# Reading a nanobody interface on an ACT domain-containing protein

The target is an amino acid-binding ACT domain-containing protein from Alteromonadaceae; the binder is a nanobody.

Target sequence: MTHTINLIAQSRPETMERVLRVVRHRGFALNAVEMKNCDQSNTVNIQLTVSGERPISNLEHQLKKLYDVTELELNSALSQSAVAMNA

Starting nanobody, the first template: QVKLQESGGGLVQPGESLTLSCAVSVRSGRIFSMGWYRQAPGKQREMVASIGSRVGPKYLDSVKGRFTVSRDNTKNTVKLQMNSLKPEDTAIYYCNAFINSGNSIDQYWGQGTQVTVSS

A model of the two together, with the target as the first chain:
């Protein structure tokens, strides 16, 4: 099935290559990638669209272990419910 | 609008401790991650600690074991406990948050709080 993953990482020369290597190594096809740099903090926002029949949690777990990755989230559009929150 | 309010900076002696606190106010969207950056004079801003809901705390190598980041989701507050402070920790410390507004995740900063460790 198709999954969307949003992640925030420290921007280093090898960061995108390592992210894509994990996607390939875990057996997911890459359907799309979007990248947006945040120059003030040397961070990058990456949105991955991937497909595969393996459990997405295997990919999520490995992406979380990358030392540059500070947060990630699966697209809640595939979940049962999403709630908008006020602060 | 997103507002970040820092507190807890100050002047201390080497070996002492400080606790920084940041309250994050979000009218629309949700907090994706929070953290702390610092900038010393003449240096680039660097990440000190980050904490997300799905990824646990990450730290700058030079502060591991001395600093602890924590998050109170009920108050949308992030704290940085800084122990065993050293002169090289002297910097302006900035609260940072990434906010997911639905279609984008954008970064927001506090005003900064000065931490000075006298040598």
């Amino acid at each position: 099935m198709t999954h969307t993953i949003n992640l925030i990482a420290q921007s280093r020369p090898e960061t995108m290559e390592r992210v894509l290597r994990v996607v390939r190594h875990r057996g997911f096809a890459l359907n799309a990638v979007e990248m947006k740099n945040c120059d003030q903090s040397n961070t990058v926002n990456i949105q991955l669209t991937v497909s595969g029949e393996r459990p997405i949690s295997n990919l999520e777990h490995q992406l979380k272990k990358l030392y540059d990755v500070t947060e990630l989230e699966l697209n809640s559009a595939l979940s049962q419910s999403a709630v908008a929150m006020n602060a | 609008q997103v507002k970040l309010q820092e507190s807890g900076g100050g002047l201390v002696q080497p070996g002492e401790s400080l606790t920084l606190s940041c309250a994050v106010s979000v009218r629309s969207g949700r907090i994706f991650s929070m953290g702390w950056y610092r900038q010393a004079p003449g240096k680039q801003r660097e990440m000190v600690a980050s904490i997300g809901s799905r990824v646990g705390p990450k730290y700058l190598d030079s502060v591991k074991g001395r600093f602890t980041v924590s998050r109170d989701n009920t108050k949308n507050t992030v704290k940085l406990q800084m122990n065993s402070l050293k002169p090289e920790d002297t910097a302006i410390y900035y609260c940072n948050a990434f906010i997911n507004s639905g279609n984008s995740i954008d970064q927001y900063w506090g005003q900064g709080t000065q931490v000075t460790v006298s040598s």

Every structure and every verdict on binding below is computed by a prediction model; none has been measured in the laboratory.

## R27L and N100Q

Two CDR substitutions arrive together. R27, in CDR1, has no steady contact with the target. N100, in CDR3, hydrogen-bonds to target E73. Does a greasy residue at 27, plus one extra carbon unit at 100, change the outlook?

Hardly: the candidate scores level with the template, which stays as it is. L27 still finds no steady partner, and Q100 only brushes E73. Binder F32 also loses its contact with target L72. The longer amide probably fits E73 less well, but the model seems to put little weight on that bond.

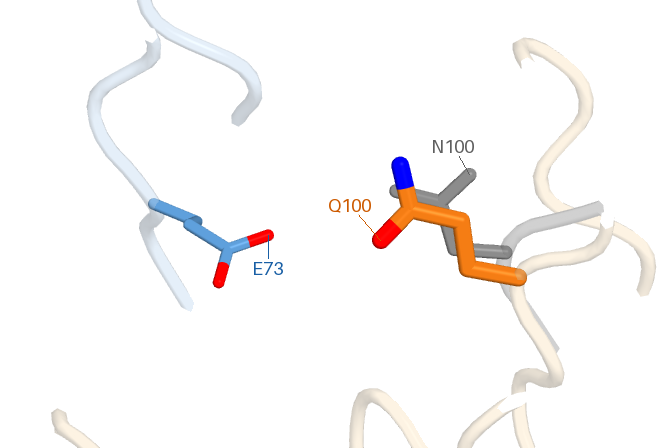
Close-up of N100Q beside target residue E73, with the old side chain in gray, the new one in orange and the target in blue. The close-ups each come from a single predicted structure, whose polar contacts are dashed; the text goes by what most predictions agree on, which may be fewer bonds.

## R54Y and V55Y

In CDR2, R54 forms a salt bridge with target E60, packs on E73, and uses its backbone to hydrogen-bond K64 and E71. Its neighbor V55 packs on K64, T70 and E71, with a backbone hydrogen bond to E71. Can two tyrosines take over?

The candidate is far less likely to bind, by the model. No reliable docked arrangement emerges, so the new tyrosines have no contacts worth reading. A likely contributor is the loss of arginine's positive charge beside acidic E60 and E73, though the pair cannot be split into separate effects.

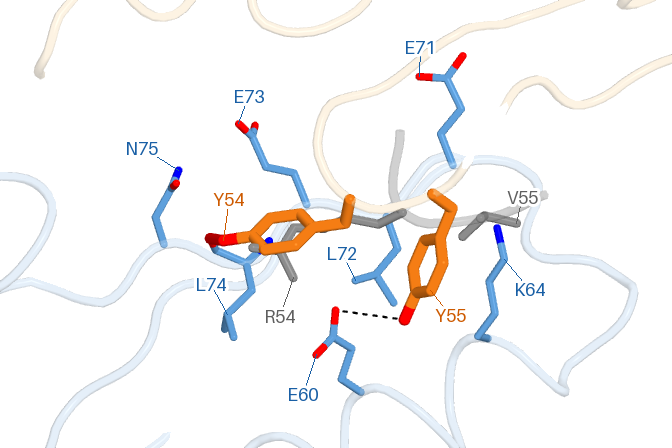
Close-up of R54Y and V55Y with target residues E60, K64, E71, L72, E73, L74 and N75.

## G52N and K58L

G52 in CDR2 lies lightly against target T70 and E71. K58, at the far end of the same loop, reaches with its side chain to hydrogen-bond the backbone of L66 and V69. What happens when 52 gains a polar side chain and 58 becomes purely hydrophobic?

Predicted affinity falls sharply, and the template is kept. The model again cannot place the binder with confidence, so neither new residue has a dependable contact. Leucine cannot make the side-chain hydrogen bonds that lysine made, which may explain part of the drop; N52 could also share the blame.

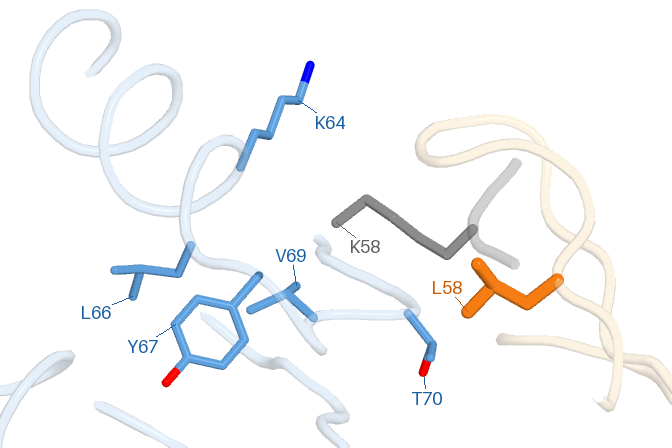
Close-up of K58L with target residues K64, L66, Y67, V69 and T70.

## V55L and Q107Y

V55 is the small hydrophobic residue packed on target K64, T70 and E71. Q107, in CDR3, hydrogen-bonds to S41 on a target helix. Would a slightly larger aliphatic at 55 and an aromatic at 107 serve as well?

This pair is predicted to impair binding severely. No trustworthy pose comes back, and the contacts of L55 and Y107 stay unknown. Both side chains are bulkier than the ones they replace, so crowding is a plausible cause, but nothing here shows which substitution matters more.

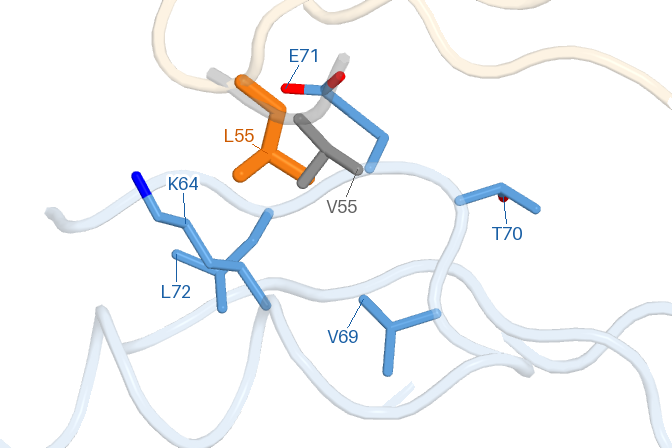
Close-up of V55L with target residues K64, V69, T70, E71 and L72.

## Q107E

Here Q107 changes alone. In the template its side chain hydrogen-bonds to target S41. Glutamate has nearly the same size but carries a negative charge. Is the exchange neutral, harmful or useful?

The candidate scores above the template and replaces it, so E107 is carried forward. E107 keeps the bond to S41 and also packs on target C38. Nearby in CDR3, F98 now packs on C38 too, while K58 adds a hydrogen bond to the backbone of Y67. The fuller set of contacts is a reasonable explanation, and the gain belongs to this one substitution.

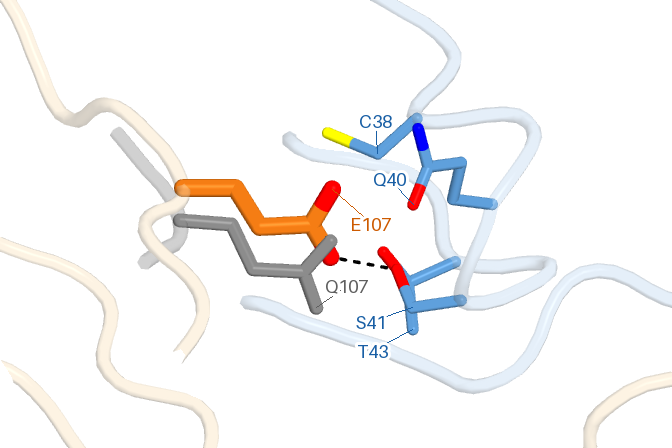
Close-up of Q107E with target residues C38, Q40, S41 and T43.

## K58V and D106G

K58 now hydrogen-bonds the backbone of target L66, Y67 and V69. D106, in CDR3, forms a salt bridge with target K36. Can the interface spare both charged side chains?

By the model, the answer is a steep loss: the candidate is much less likely to bind. V58 and G106 have no steady target contacts. The damage spreads, as M47 loses Q10, S50 loses T70, and S53 loses a hydrogen bond to E71. Removing two charged, hydrogen-bonding side chains probably weakens both ends of the site, in shares that cannot be told apart.

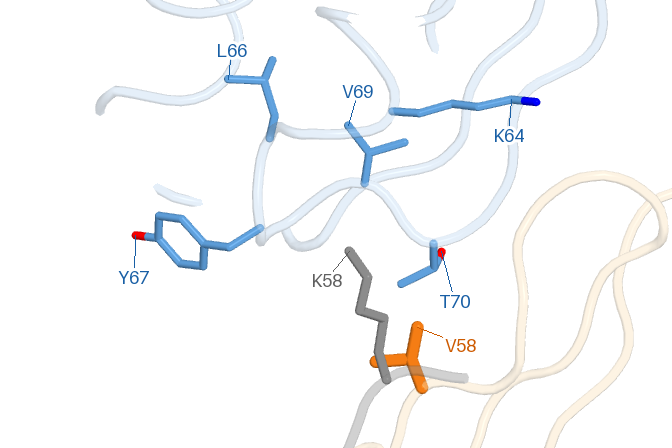
Close-up of K58V with target residues K64, L66, Y67, V69 and T70.

## F32I

F32, in CDR1, packs across target N6, I8, E71, L72 and E73. Isoleucine is also hydrophobic, but smaller and not aromatic. Is that enough at this spot?

The candidate scores below the template, which remains in place. I32 touches only I8 and E71. Elsewhere F98 exchanges C38 for T43, and N100 regains its hydrogen bond to E73, without rescuing the result. The reduced reach of the smaller side chain may be part of the reason, though contacts alone do not prove it.

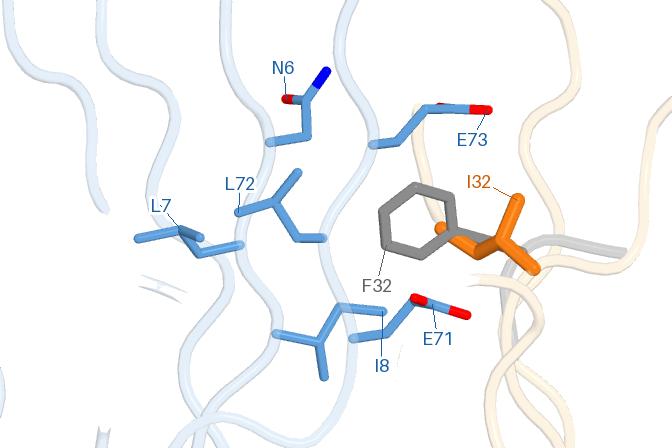
Close-up of F32I with target residues N6, L7, I8, E71, L72 and E73.

## G52S and D106W

G52 makes only slight contact with target T70 and E71, while D106 holds its salt bridge with K36. Suppose 52 gains a small hydroxyl and 106 a large aromatic: do the new surfaces repay the lost charge?

The model predicts weaker binding. S52 does well on paper, hydrogen-bonding E71 and the backbone of T70, but S53 and V55 each lose a hydrogen bond to E71. W106 merely grazes K36. An uncharged tryptophan cannot replace aspartate's attraction to lysine, a likely factor alongside the rearrangement in CDR2.

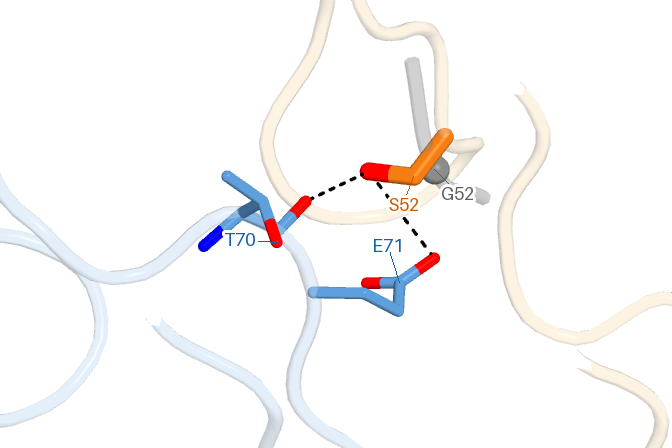
Close-up of G52S with target residues T70 and E71.

## G52I and Y59W

G52 is tried again, now with a branched hydrophobic side chain. Y59, also in CDR2, lightly touches target Y67 and becomes a larger aromatic. Will the loop accept the added bulk?

Predicted affinity drops a long way, and the template stands. Neither I52 nor W59 has a steady contact with the target. S50 loses its packing on T70, and S53 loses its hydrogen bonds to E71. Extra bulk in CDR2 may push the loop away from the target, but the two substitutions are not separated.

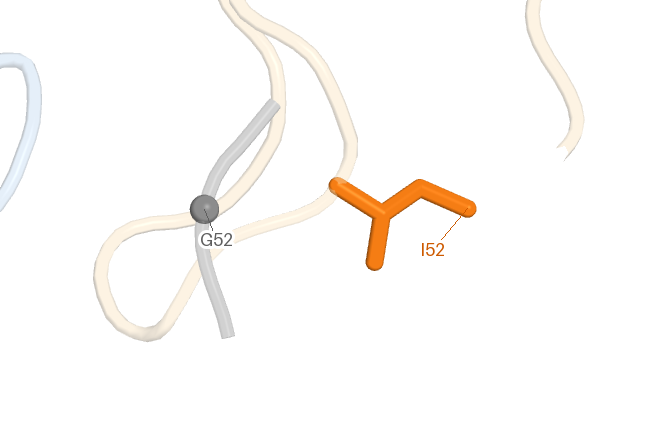
Close-up of G52I, with the old binder laid onto the new pose and no target residue close enough to be drawn.

## G52S and I105T

Serine returns at 52, this time with a change in CDR3. I105 packs on target N6 and makes a backbone hydrogen bond to N45. Threonine is smaller and more polar. Does the combination hold?

It is predicted to impair binding. S52 hydrogen-bonds to E71, R54 forms a salt bridge with E71, and V55 reaches L72. Against that, S53 loses its hydrogen bonds to E71, F32 loses L72, and T105 has only a faint contact with N45. Less hydrophobic surface at 105 could well contribute.

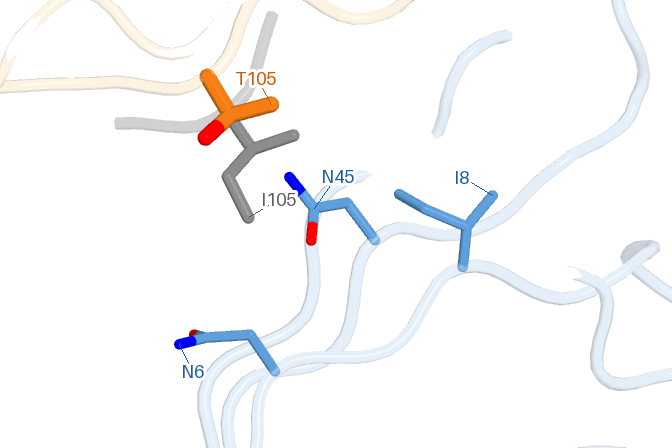
Close-up of I105T with target residues N6, I8 and N45.

## K58R and N103T

K58 hydrogen-bonds the backbone of target L66, Y67 and V69. N103, in CDR3, has no steady contact. Arginine keeps the positive charge at 58 with a larger head group; threonine trades an amide for a small hydroxyl. What does the pair do?

The candidate is more likely to bind, by the model, and becomes the template with both substitutions. R58 keeps all three backbone partners, adds K64, and packs on Y67 and T70. T103 lightly meets L78 and S79, next to a new backbone-to-backbone hydrogen bond between G102 and S79. Arginine's greater hydrogen-bonding capacity is a likely help, but N103T may contribute too.

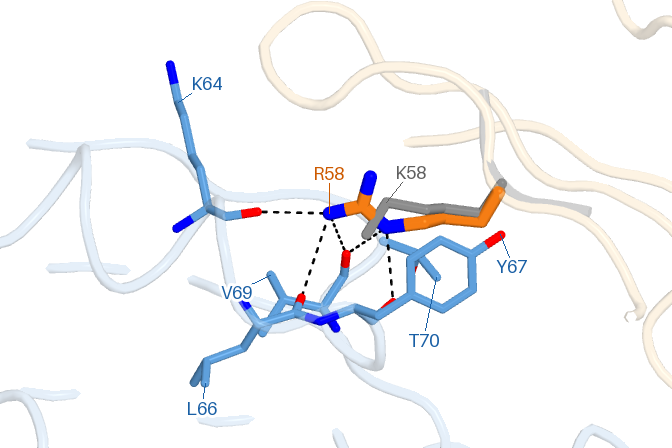
Close-up of K58R with target residues K64, L66, Y67, V69 and T70.

## G52S and R54S

R54 packs on target E73 and makes backbone hydrogen bonds to K64 and E71; G52 still sits lightly on T70 and E71. Could two small hydroxyl side chains do this work?

The candidate scores below the template. S52 bonds to E71. S54 keeps the backbone bond to K64 and gains side-chain bonds to E71 and the backbone of L72, while S53 and V55 lose backbone bonds to E71. New hydrogen bonds evidently do not compensate; losing a positive charge among acidic target residues is a probable reason.

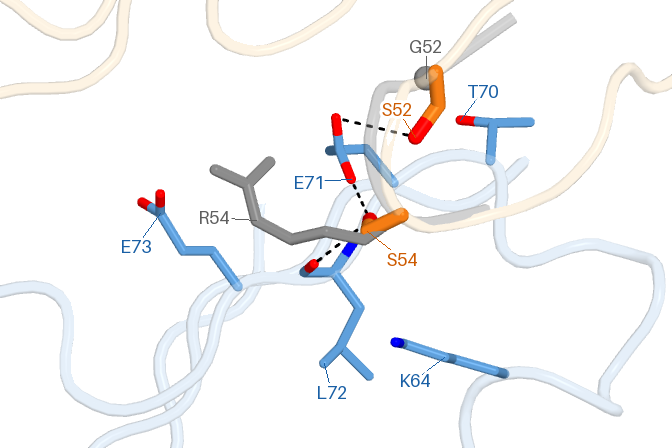
Close-up of R54S and G52S with target residues K64, T70, E71, L72 and E73.

## F32H and Y59D

F32 packs on target N6, I8, E71 and E73, and Y59 makes a backbone hydrogen bond to Y67. What if both aromatic residues give way to more polar ones?

Binding is predicted to weaken, even though each newcomer gains a bond. H32 still packs on I8, E71 and E73 and hydrogen-bonds E73; D59 keeps its backbone bond and adds a side-chain bond to Y67. S33 exchanges packing on E71 for a backbone bond, while V55 and G102 lose theirs to E71 and S79. Histidine's polarity may suit I8 poorly, but the pair leaves this open.

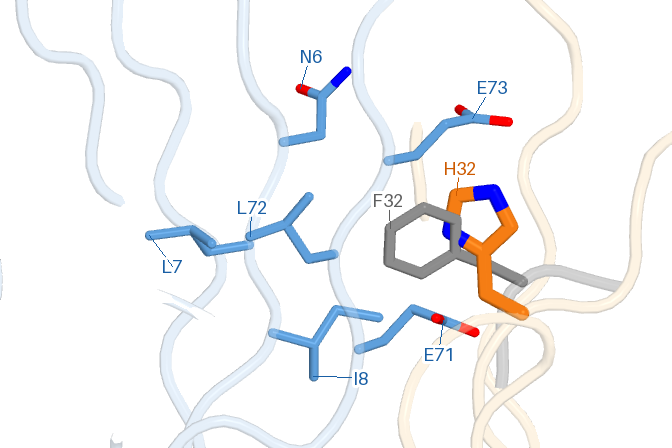
Close-up of F32H with target residues N6, L7, I8, E71, L72 and E73.

## V55T

V55 now changes alone. It packs on target K64, T70 and E71 and has a backbone hydrogen bond to E71. Threonine is almost the same size, with a hydroxyl in place of a methyl. Is so small an exchange tolerated?

The model says no, by a wide margin: the candidate falls far below the template. T55 still packs on T70 and E71 and gains a bond to the backbone of T70, but loses K64 and the backbone bond to E71. S50, R58 and G102 also lose contacts. The added polarity is the likeliest culprit, since size barely changes.

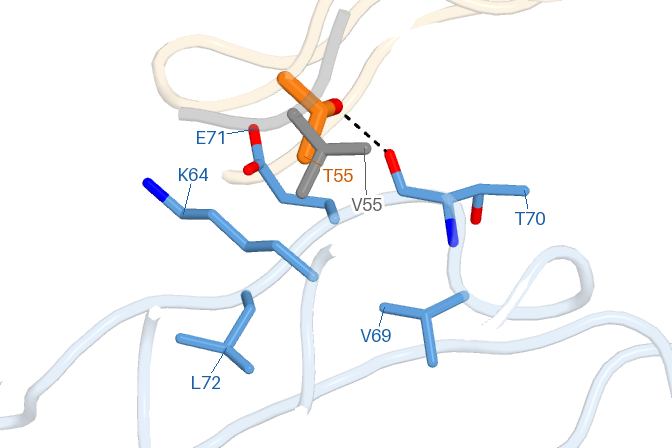
Close-up of V55T with target residues K64, V69, T70, E71 and L72.

## F32L and S53R

F32 packs on target N6, I8, E71 and E73. S53, in CDR2, has a backbone hydrogen bond to E71. Leucine is a smaller hydrophobic; arginine brings length and positive charge. Where does this pair land?

It is predicted to improve binding and becomes the template, with L32 and R53 retained. L32 packs only on I8 and E71, and R53 keeps the backbone bond. S33 and N100 gain bonds to E71 and E73, while R54, V55 and R58 each lose a contact. L32 touches the same residues I32 did, so contact counts do not explain the gain. R53's charge near acidic E71 may help, but no separate test confirms it.

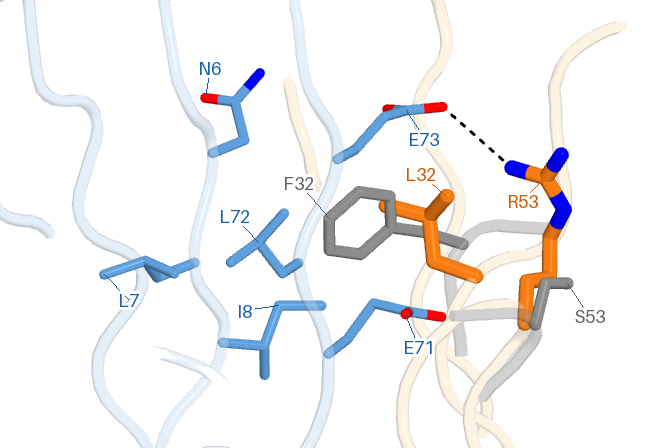
Close-up of F32L and S53R with target residues N6, L7, I8, E71, L72 and E73.

## G52Y and S104N

G52 rests lightly on target T70 and E71, and S104, in CDR3, lightly on L78. Can a large aromatic at 52 and an amide at 104 add useful surface?

Predicted affinity falls, and the template is retained. Y52 packs on T70 and N104 grazes Q47, but the whole binder shifts. R53 gains a salt bridge with E71, R54 a bond to the backbone of K64, and binder R45 a contact with Q40. In exchange, L32 loses I8, S33 loses its bond to E71, and M47 loses Q10. Tyrosine's bulk may well force the shift.

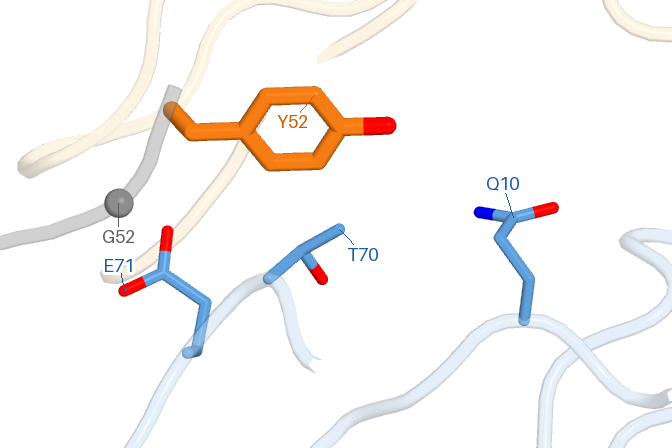
Close-up of G52Y with target residues Q10, T70 and E71.

## The design that stands at the end

The best design overall carries F32L, S53R, K58R, N103T and Q107E, and is predicted to be far more likely to bind than the starting nanobody.

Final nanobody: QVKLQESGGGLVQPGESLTLSCAVSVRSGRILSMGWYRQAPGKQREMVASIGRRVGPRYLDSVKGRFTVSRDNTKNTVKLQMNSLKPEDTAIYYCNAFINSGTSIDEYWGQGTQVTVSS

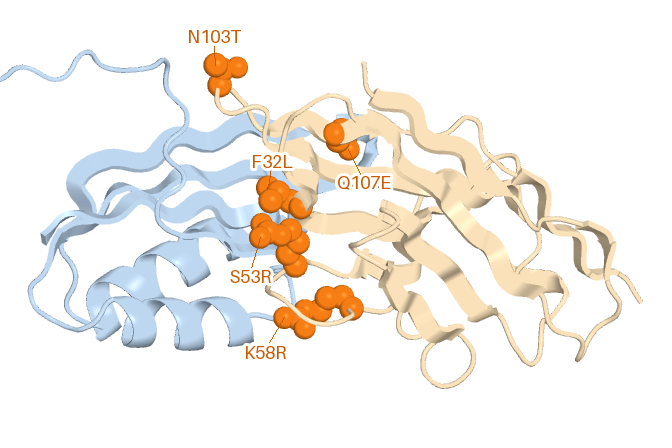
The whole final complex, with the target in pale blue, the binder in pale orange, and the side chains that differ from the start as orange spheres.

## What this target wants from a binder

The predictions favor a CDR2 loop that fits closely along target residues K64 to E71. Position 55 wants a small, purely hydrophobic residue: V55T fails on its own, and the larger leucine and tyrosine fail in pairs. Position 58 favors a long, positively charged side chain that can hydrogen-bond the target's backbone; arginine appears in a gain, valine and leucine in large losses, always with a partner change. Position 54 seems to need arginine near E60, E71 and E73. Arginine at 53 is promising but unproven alone.

Glycine at 52 looks worth keeping. Asparagine, serine, isoleucine and tyrosine all accompany losses, even when they add contacts, though none is tested alone.

In CDR1, position 32 favors a hydrophobic residue against I8, but shape matters in ways the contacts do not explain: isoleucine alone does worse, while leucine does better alongside S53R.

In CDR3, glutamate at 107, facing C38 and S41, is the clearest single gain. An acid at 106 to meet K36 and a hydrophobic residue at 105 against N6 both appear useful, with the doubt that paired changes leave. The bond from N100 to E73 comes and goes without tracking the outcome.

Avoid, then, bulk at 52, polarity at 55 and lost charge at 54, 58 or 106. A new hydrogen bond is no guarantee of a better prediction if it disturbs the neighbors.